The target is a bacterial four-helix bundle protein.

Target sequence: MKENLLKEKSTKFAIRIINLYKYLRDCKKETILSKQILRSGTSIGANIREAIYAESHLDFIHKYSISQKECSETEYWLYLLQQTEYISDEQYESINTDCLEILKLLTATIVKLKNNGNIP

Starting minibinder sequence: MGKSLEEILDLMSDPQSRAIVKTAVAIFEFAESPKIKERVKEVIEEFGKEASQEVLENLQEKIAELEQ

Folding the sequences together gives this model.
């Protein structure tokens, strides 16, 4: 009933992030940046789901804005992982494309809600 | 006898681990896919065990409640 594109994409993205975390932990023995991206990447979806239970229009926009910030942080961790060669350019581009896609959807939704929030 | 998620999180001293477990439990509650639930459960248990055996056991009880 409350399924939407953001819910689906953010859940799939969370799984990609968990798999990335396990790869970094197990194969690369990297546990600092991997935990950072694990938190930020999974928080994107968690805040989108929390918005379902928002008590006000402003609270809903706030939850989505938190998800936007988590996308930006996740993008930064992916960039650092690429620059330190913990992930390949191909891995970086693939995962970052998914992250940016979610960011675009969040941004469009927030803009739409701010415009509609001025119309009863 | 189960503790609330917030009570369990309060037993964890590391803020990063608390944040990871909190988000993972949220995903576990709303995921419909058994494969997704299993992957998320592995994360919950890893960071619970890292915190303490008490935290791990409370999280496992919480997961069992959510599976009902």
């Amino acid at each position: 009933m409350k399924e939407n594109l953001l819910k689906e994409k953010s859940t799939k993205f969370a799984i990609r992030i968990i798999n990335l975390y396990k790869y970094l932990r197990d194969c690369k023995k990297e546990t600092i940046l991997s935990k950072q991206i694990l938190r930020s990447g999974t928080s994107i979806g968690a805040n989108i789901r929390e918005a379902i239970y928002a008590e006000s229009h402003l609270d809903f926009i706030h939850k989505y804005s938190i998800s936007q910030k988590e996308c930006s942080e996740t993008e930064y961790w992916l960039y650092l992982l690429q620059q330190t060669e913990y992930i390949s350019d191909e891995q970086y581009e693939s995962i970052n494309t998914d992250c940016l896609e979610i960011l675009k959807l969040l941004t469009a939704t927030i803009v739409k809600l701010k415009n509609n929030g001025n119309i009863p | 006898m189960g503790k609330s998620l917030e009570e369990i999180l309060d037993l964890m001293s590391d803020p990063q681990s608390r944040a990871i477990v909190k988000t993972a439990v949220a995903i576990f509650e709303f995921a419909e896919s058994p494969k997704i639930k299993e992957r998320v459960k592995e994360v919950i248990e890893e960071f619970g065990k890292e915190a303490s055996q008490e935290v791990l056991e409370n999280l496992q009880e919480k997961i069992a409640e959510l599976e009902q």

All complexes described here are computed models, and the binding outcomes drawn from them are predictions rather than measurements.

## Variant 1: F30M

F30M, in binder helix 2, ranks worse than the starting design. F30 lies against target R49 and Y53, and its backbone hydrogen-bonds to R49. The variant cannot be placed reliably on the target, so the cost of removing the aromatic ring from this patch is an inference.

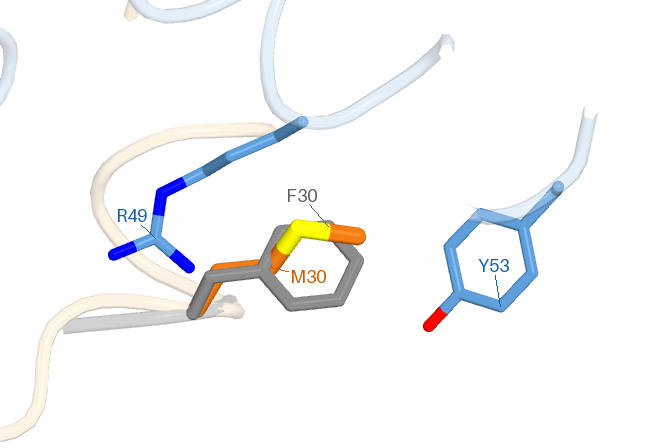
F30M overlaid on the parent pose near target R49 and Y53, with the old side chain in gray, the new one in orange and target residues in blue. These views use one predicted model apiece and draw its polar contacts as dashes; the text counts only contacts that most of the models share.

## Variant 2: V40F

Computed binding goes down with V40F in helix 3. V40 only grazes target I18. A larger hydrophobic group could in principle extend that contact, but no dependable pose emerges, and the ring may be too bulky for the space.

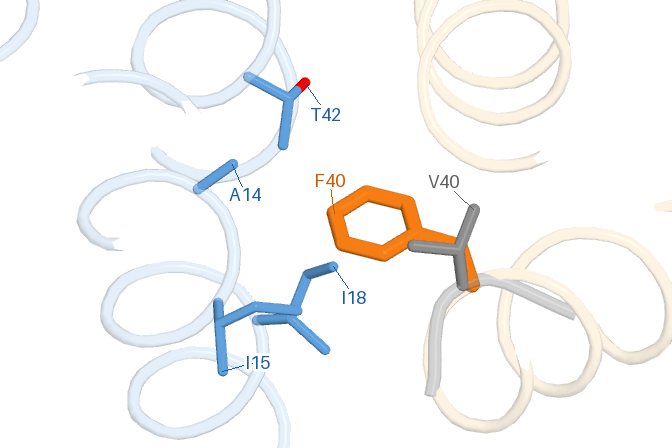
V40F superimposed on the parent pose, with target A14, I15, I18 and T42.

## Variant 3: I27M and E32T

Pairing I27M in helix 2 with the loop mutation E32T gives a variant that ranks worse. I27 rests on target T42, whereas E32 has no persistent partner on the target. Disturbed packing at position 27 is plausible, but the modeled complex is uncertain and the effects of the mutations cannot be separated.

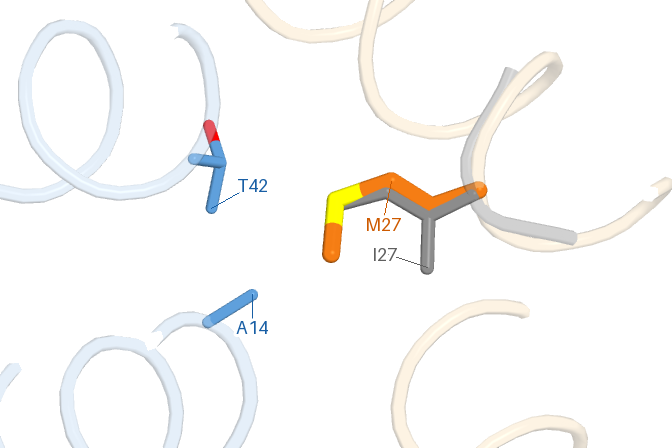
I27M laid onto the parent pose beside target A14 and T42.

## Variant 4: Q16K

With Q16K in helix 2, computed binding goes down. The neutral glutamine sits against target K35, so a lysine here would bring positive charges together. Repulsion is a reasonable explanation, although there is no trustworthy pose to confirm it.

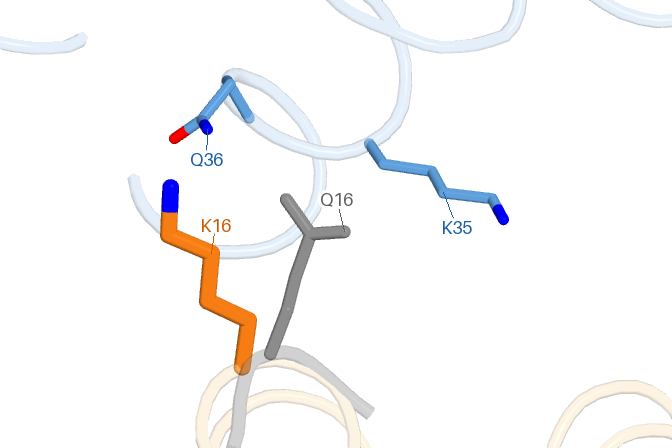
Q16K overlaid on the parent pose, with target K35 and Q36.

## Variant 5: E42T

The helix 3 mutation E42T ranks worse than the parent sequence. E42 forms a salt bridge with target K22, which a short, uncharged threonine cannot reproduce. The variant's placement is unresolved, but losing this charge pair probably contributes.

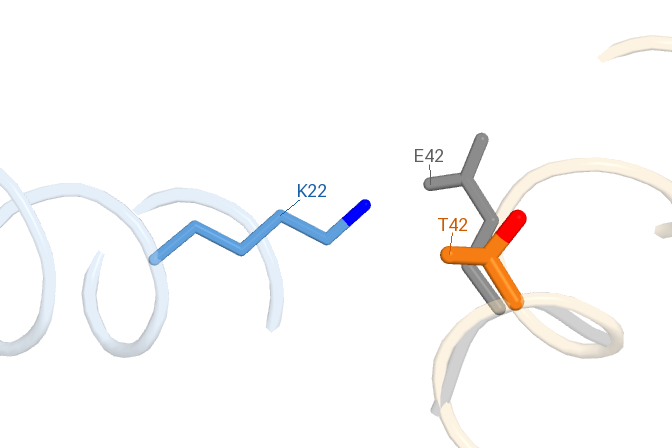
E42T and target K22, shown in the parent pose.

## Variant 6: E46F

E46F, one turn farther along helix 3, also ranks worse. E46 lies against target Y21 and R25, hydrogen-bonding to the tyrosine and forming a salt bridge with the arginine. Phenylalanine can supply neither polar interaction, which suggests that the carboxylate matters, though the new contacts are undetermined.

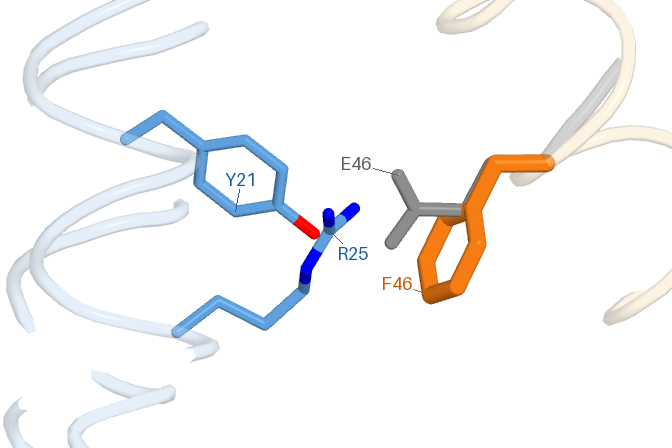
E46F superimposed on the parent pose beside target Y21 and R25.

## Variant 7: I36W

Introducing I36W into helix 3 sends computed binding down. I36 makes nonpolar contact with target T11 and I15. The much larger, rigid indole may fit this surface poorly, but the model gives no firm arrangement in which to check for a clash.

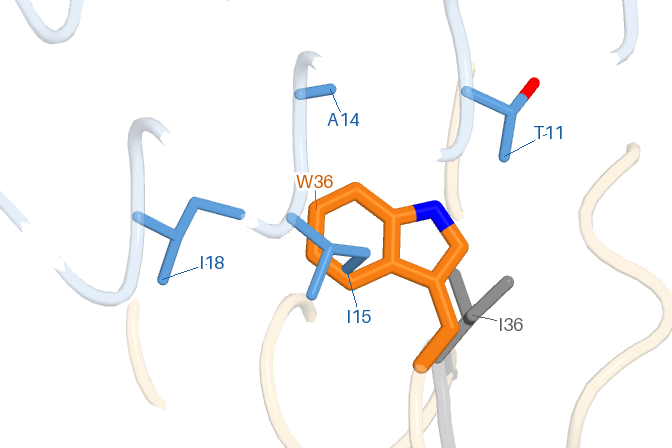
I36W laid onto the parent pose, with target T11, A14, I15 and I18.

## Variant 8: F47Y

The variant carrying F47Y in helix 3 ranks worse. F47 nestles among target Y21, K35 and L38. Tyrosine adds only a hydroxyl, which could crowd this site or be buried without a hydrogen-bond partner. The complex is too uncertain to distinguish these possibilities.

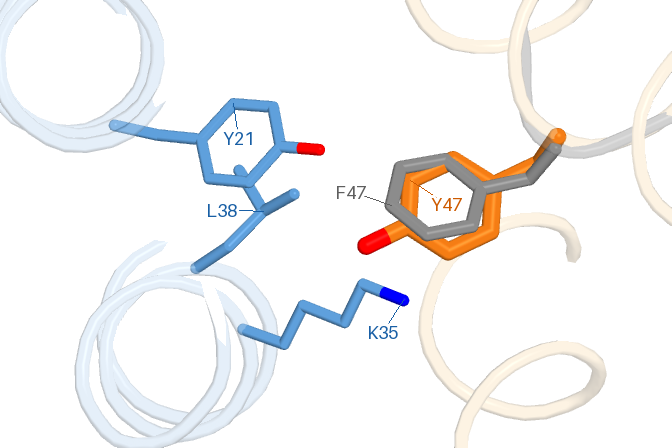
F47Y overlaid on the parent pose among target Y21, K35 and L38.

## Variant 9: A26V

Computed binding goes down for A26V in helix 2. A26 makes only glancing contact with target A46 and R49. A branched valine may hold the helices apart where alanine lets them approach, a tentative reading because the variant has no well-defined pose.

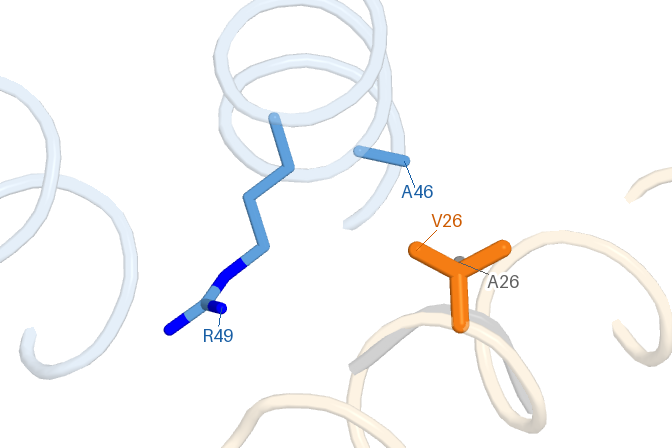
A26V in the parent pose, with target A46 and R49.

## Variant 10: T23N

T23N, in helix 2, ranks far better than the parent sequence, which is still the starting design. T23 hydrogen-bonds to target T42 and touches T42, S43 and A46. N23 keeps the bond to T42 and adds hydrogen bonds to target S43 and the backbone of target R39, while giving up contact with A46.

The asparagine amide reaches farther than the threonine hydroxyl and has separate donor and acceptor groups, which probably lets it anchor the binder on this polar stretch of helix. T23N is carried forward.

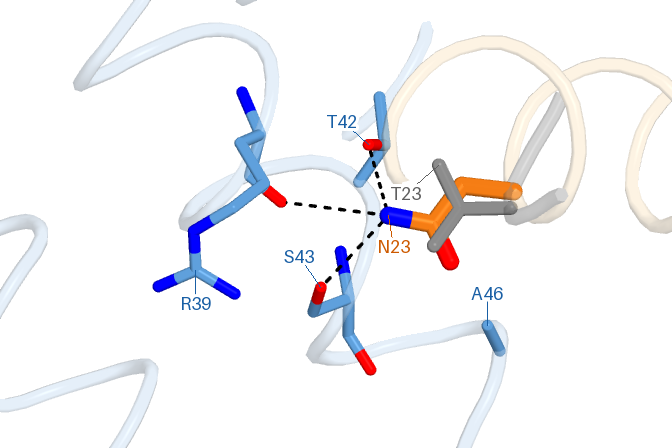
T23N with target R39, T42, S43 and A46.

## Variant 11: E42W and E46K

Adding E42W and E46K to helix 3 of the new parent sequence sends computed binding far down. The glutamates pair with target K22 and R25, respectively. The mutations remove both acids and would put a lysine near R25. A charge mismatch is likely, but no reliable pose results and neither mutation is tested alone.

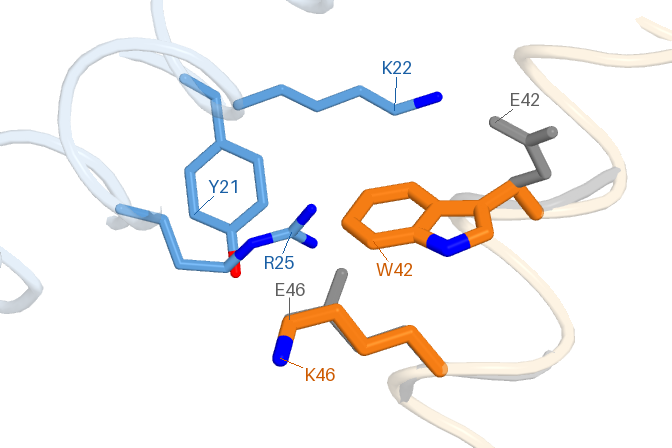
E42W and E46K overlaid on the parent pose, with target Y21, K22 and R25.

## Variant 12: F47Y with N23 present

On the T23N background, F47Y ranks far worse. Phenylalanine again contacts target Y21, K35 and L38, and the tyrosine variant again cannot be positioned with confidence. A loss on both backgrounds suggests that the site itself disfavors the added hydroxyl.

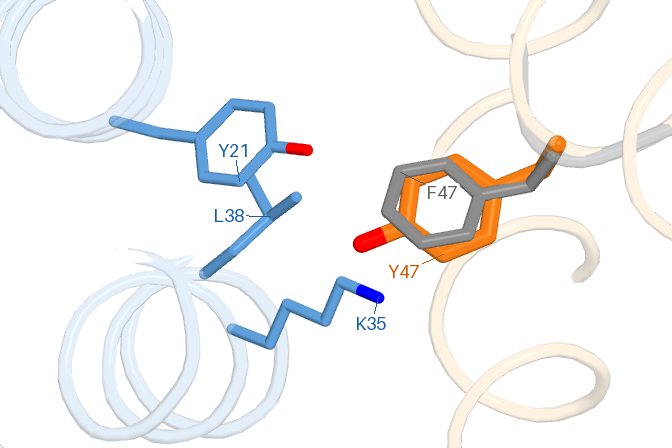
F47Y laid onto the pose of the T23N parent, with target Y21, K35 and L38.

## Variant 13: R39L

Computed binding goes up with R39L in binder helix 3. The arginine hydrogen-bonds to target N19 but holds its positive charge close to target K22. Leucine instead lies against target I18 and K22, and its backbone hydrogen-bonds to that lysine. Relief of repulsion and added nonpolar contact plausibly outweigh the lost bond to N19.

Elsewhere, binder K22 gains a salt bridge with target E50. Binder N23 loses its bond to the target R39 backbone, and binder I27 and V43 loosen from target T42 and I18, respectively. R39L joins T23N in the parent sequence.

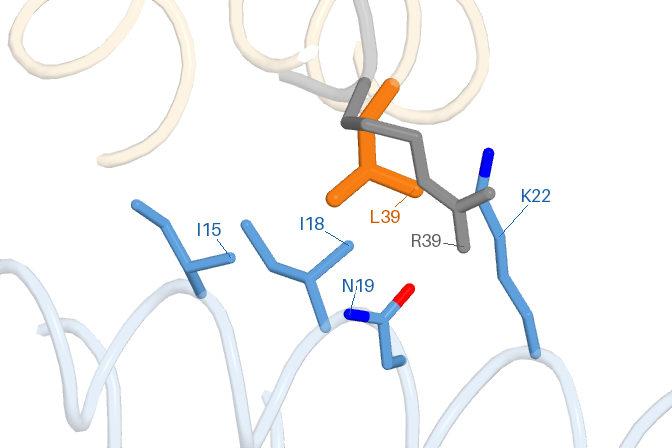
Binder mutation R39L with target I15, I18, N19 and K22.

## Variant 14: N23S and F30Y

Together, N23S and F30Y in helix 2 rank far worse. S23 still touches target T42 and hydrogen-bonds to S43, but the hydrogen bond to T42 is gone. Y30 rests on target R49 as phenylalanine does. Binder I27 and V43 recover their packing, while the L39 backbone loses its bond to target K22. The contacts point toward serine's shorter reach as a cause, although a cost from F30Y cannot be excluded.

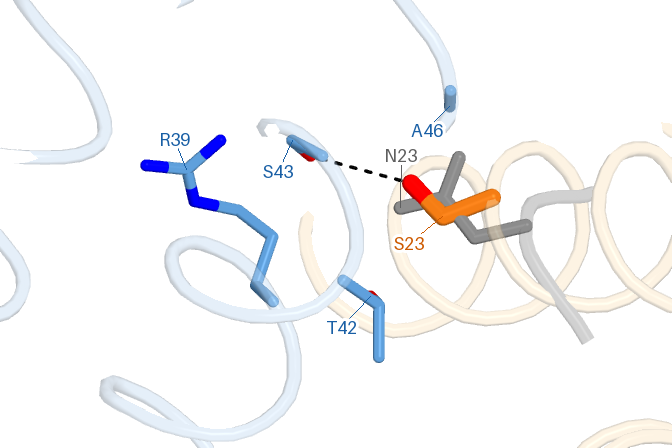
N23S with target R39, T42, S43 and A46.

## Variant 15: V43D

With V43D in helix 3, computed binding goes down sharply. V43 sits at the edge of contact with target I18, K22 and L38. D43 gains a salt bridge with target K22, while the bond from the binder L39 backbone to that lysine disappears. The new ion pair probably cannot repay the cost of drawing a carboxylate out of water into largely hydrophobic surroundings.

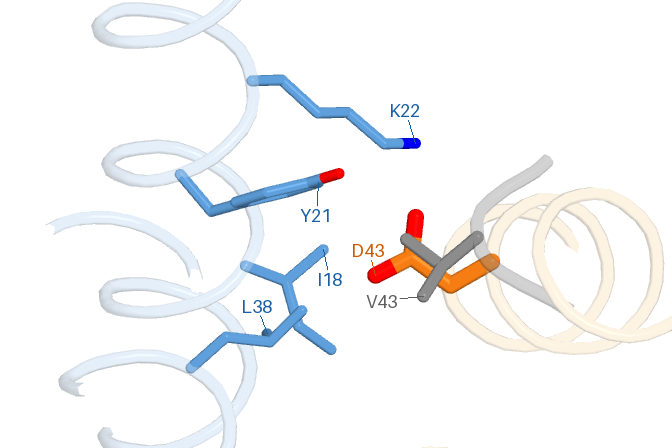
V43D with target I18, Y21, K22 and L38.

## Variant 16: F30Q

F30Q in helix 2 leaves computed binding essentially unchanged. Glutamine preserves the packing against target R49 and adds a hydrogen bond to it, while binder L39 loses its backbone bond to target K22. These changes may offset each other, and an aromatic ring appears dispensable here on this background. The parent sequence keeps F30.

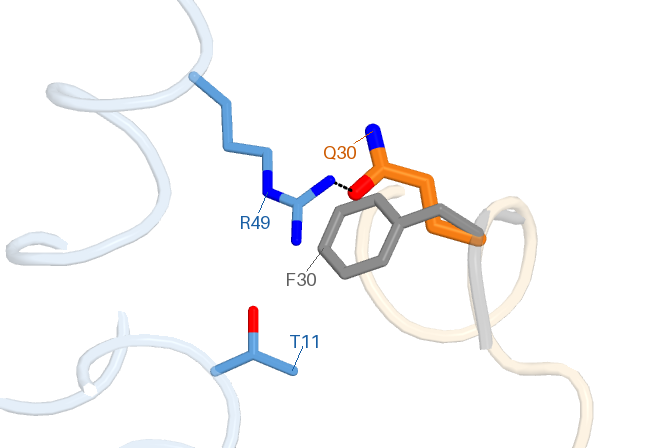
F30Q with target T11 and R49.

## Variant 17: F30M and I36E

The combination of F30M in helix 2 and I36E in helix 3 ranks better. Where F30 contacts only target R49, the flexible M30 also reaches K7, T11 and G45. E36 retains the contact with target I15 and adds a salt bridge with K12. Binder N23 regains its bond to the target R39 backbone and rests against S43 and A46, though it no longer hydrogen-bonds to S43. Binder L39 loses its packing with target I18 and K22.

Because F30M alone ranks worse on the starting design, the gain could come from E36, from a background that now suits methionine, or from both. Both mutations are kept.

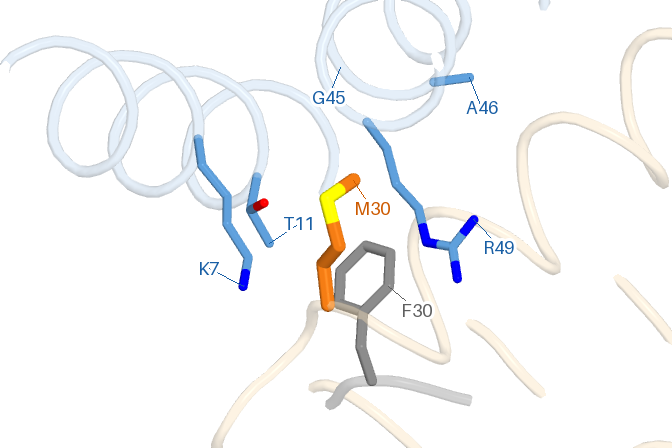
F30M with target K7, T11, G45, A46 and R49.

## Final design

Variant 17 is the best design overall. It carries T23N, F30M, I36E and R39L, ranks far better than the starting design and has a confidently predicted interface.

Final sequence: MGKSLEEILDLMSDPQSRAIVKNAVAIFEMAESPKEKELVKEVIEEFGKEASQEVLENLQEKIAELEQ

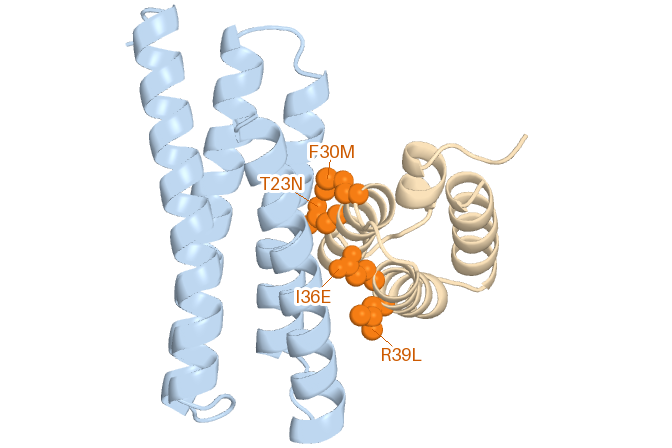
The whole final complex, with the target in pale blue, the binder in pale orange and the side chains that differ from the start as orange spheres.

## What the predictions favor

On binder helix 2, the predictions favor asparagine at position 23, where its amide hydrogen-bonds to target T42 and the backbone of target R39. This mutation gives the largest predicted gain. Around it, binder A19 and I20 cover target L38 and R39, I27 meets target A14 and G45, and binder K22 and E29 pair with target E50 and R49. Alanine is preferred to valine at position 26, and glutamine to lysine at position 16. Position 30 depends on context, with phenylalanine, glutamine and methionine each able to lie against target R49.

On helix 3, the predictions favor a nonpolar center bordered by acids. Binder V40 and V43 meet target I18, F47 sits among target Y21, K35 and L38, and leucine is preferred to arginine at position 39. Binder E36, E42, E46 and E50 pair with target K12, K22, R25 and K35, respectively, although only E42 and E46 are supported by single mutations.

The changes to avoid are those that place positive charge beside the target's lysines and arginines, remove the acids at positions 42 and 46, introduce bulky aromatics at 36 or 40, or bring an aspartate to position 43 or a ring hydroxyl to position 47.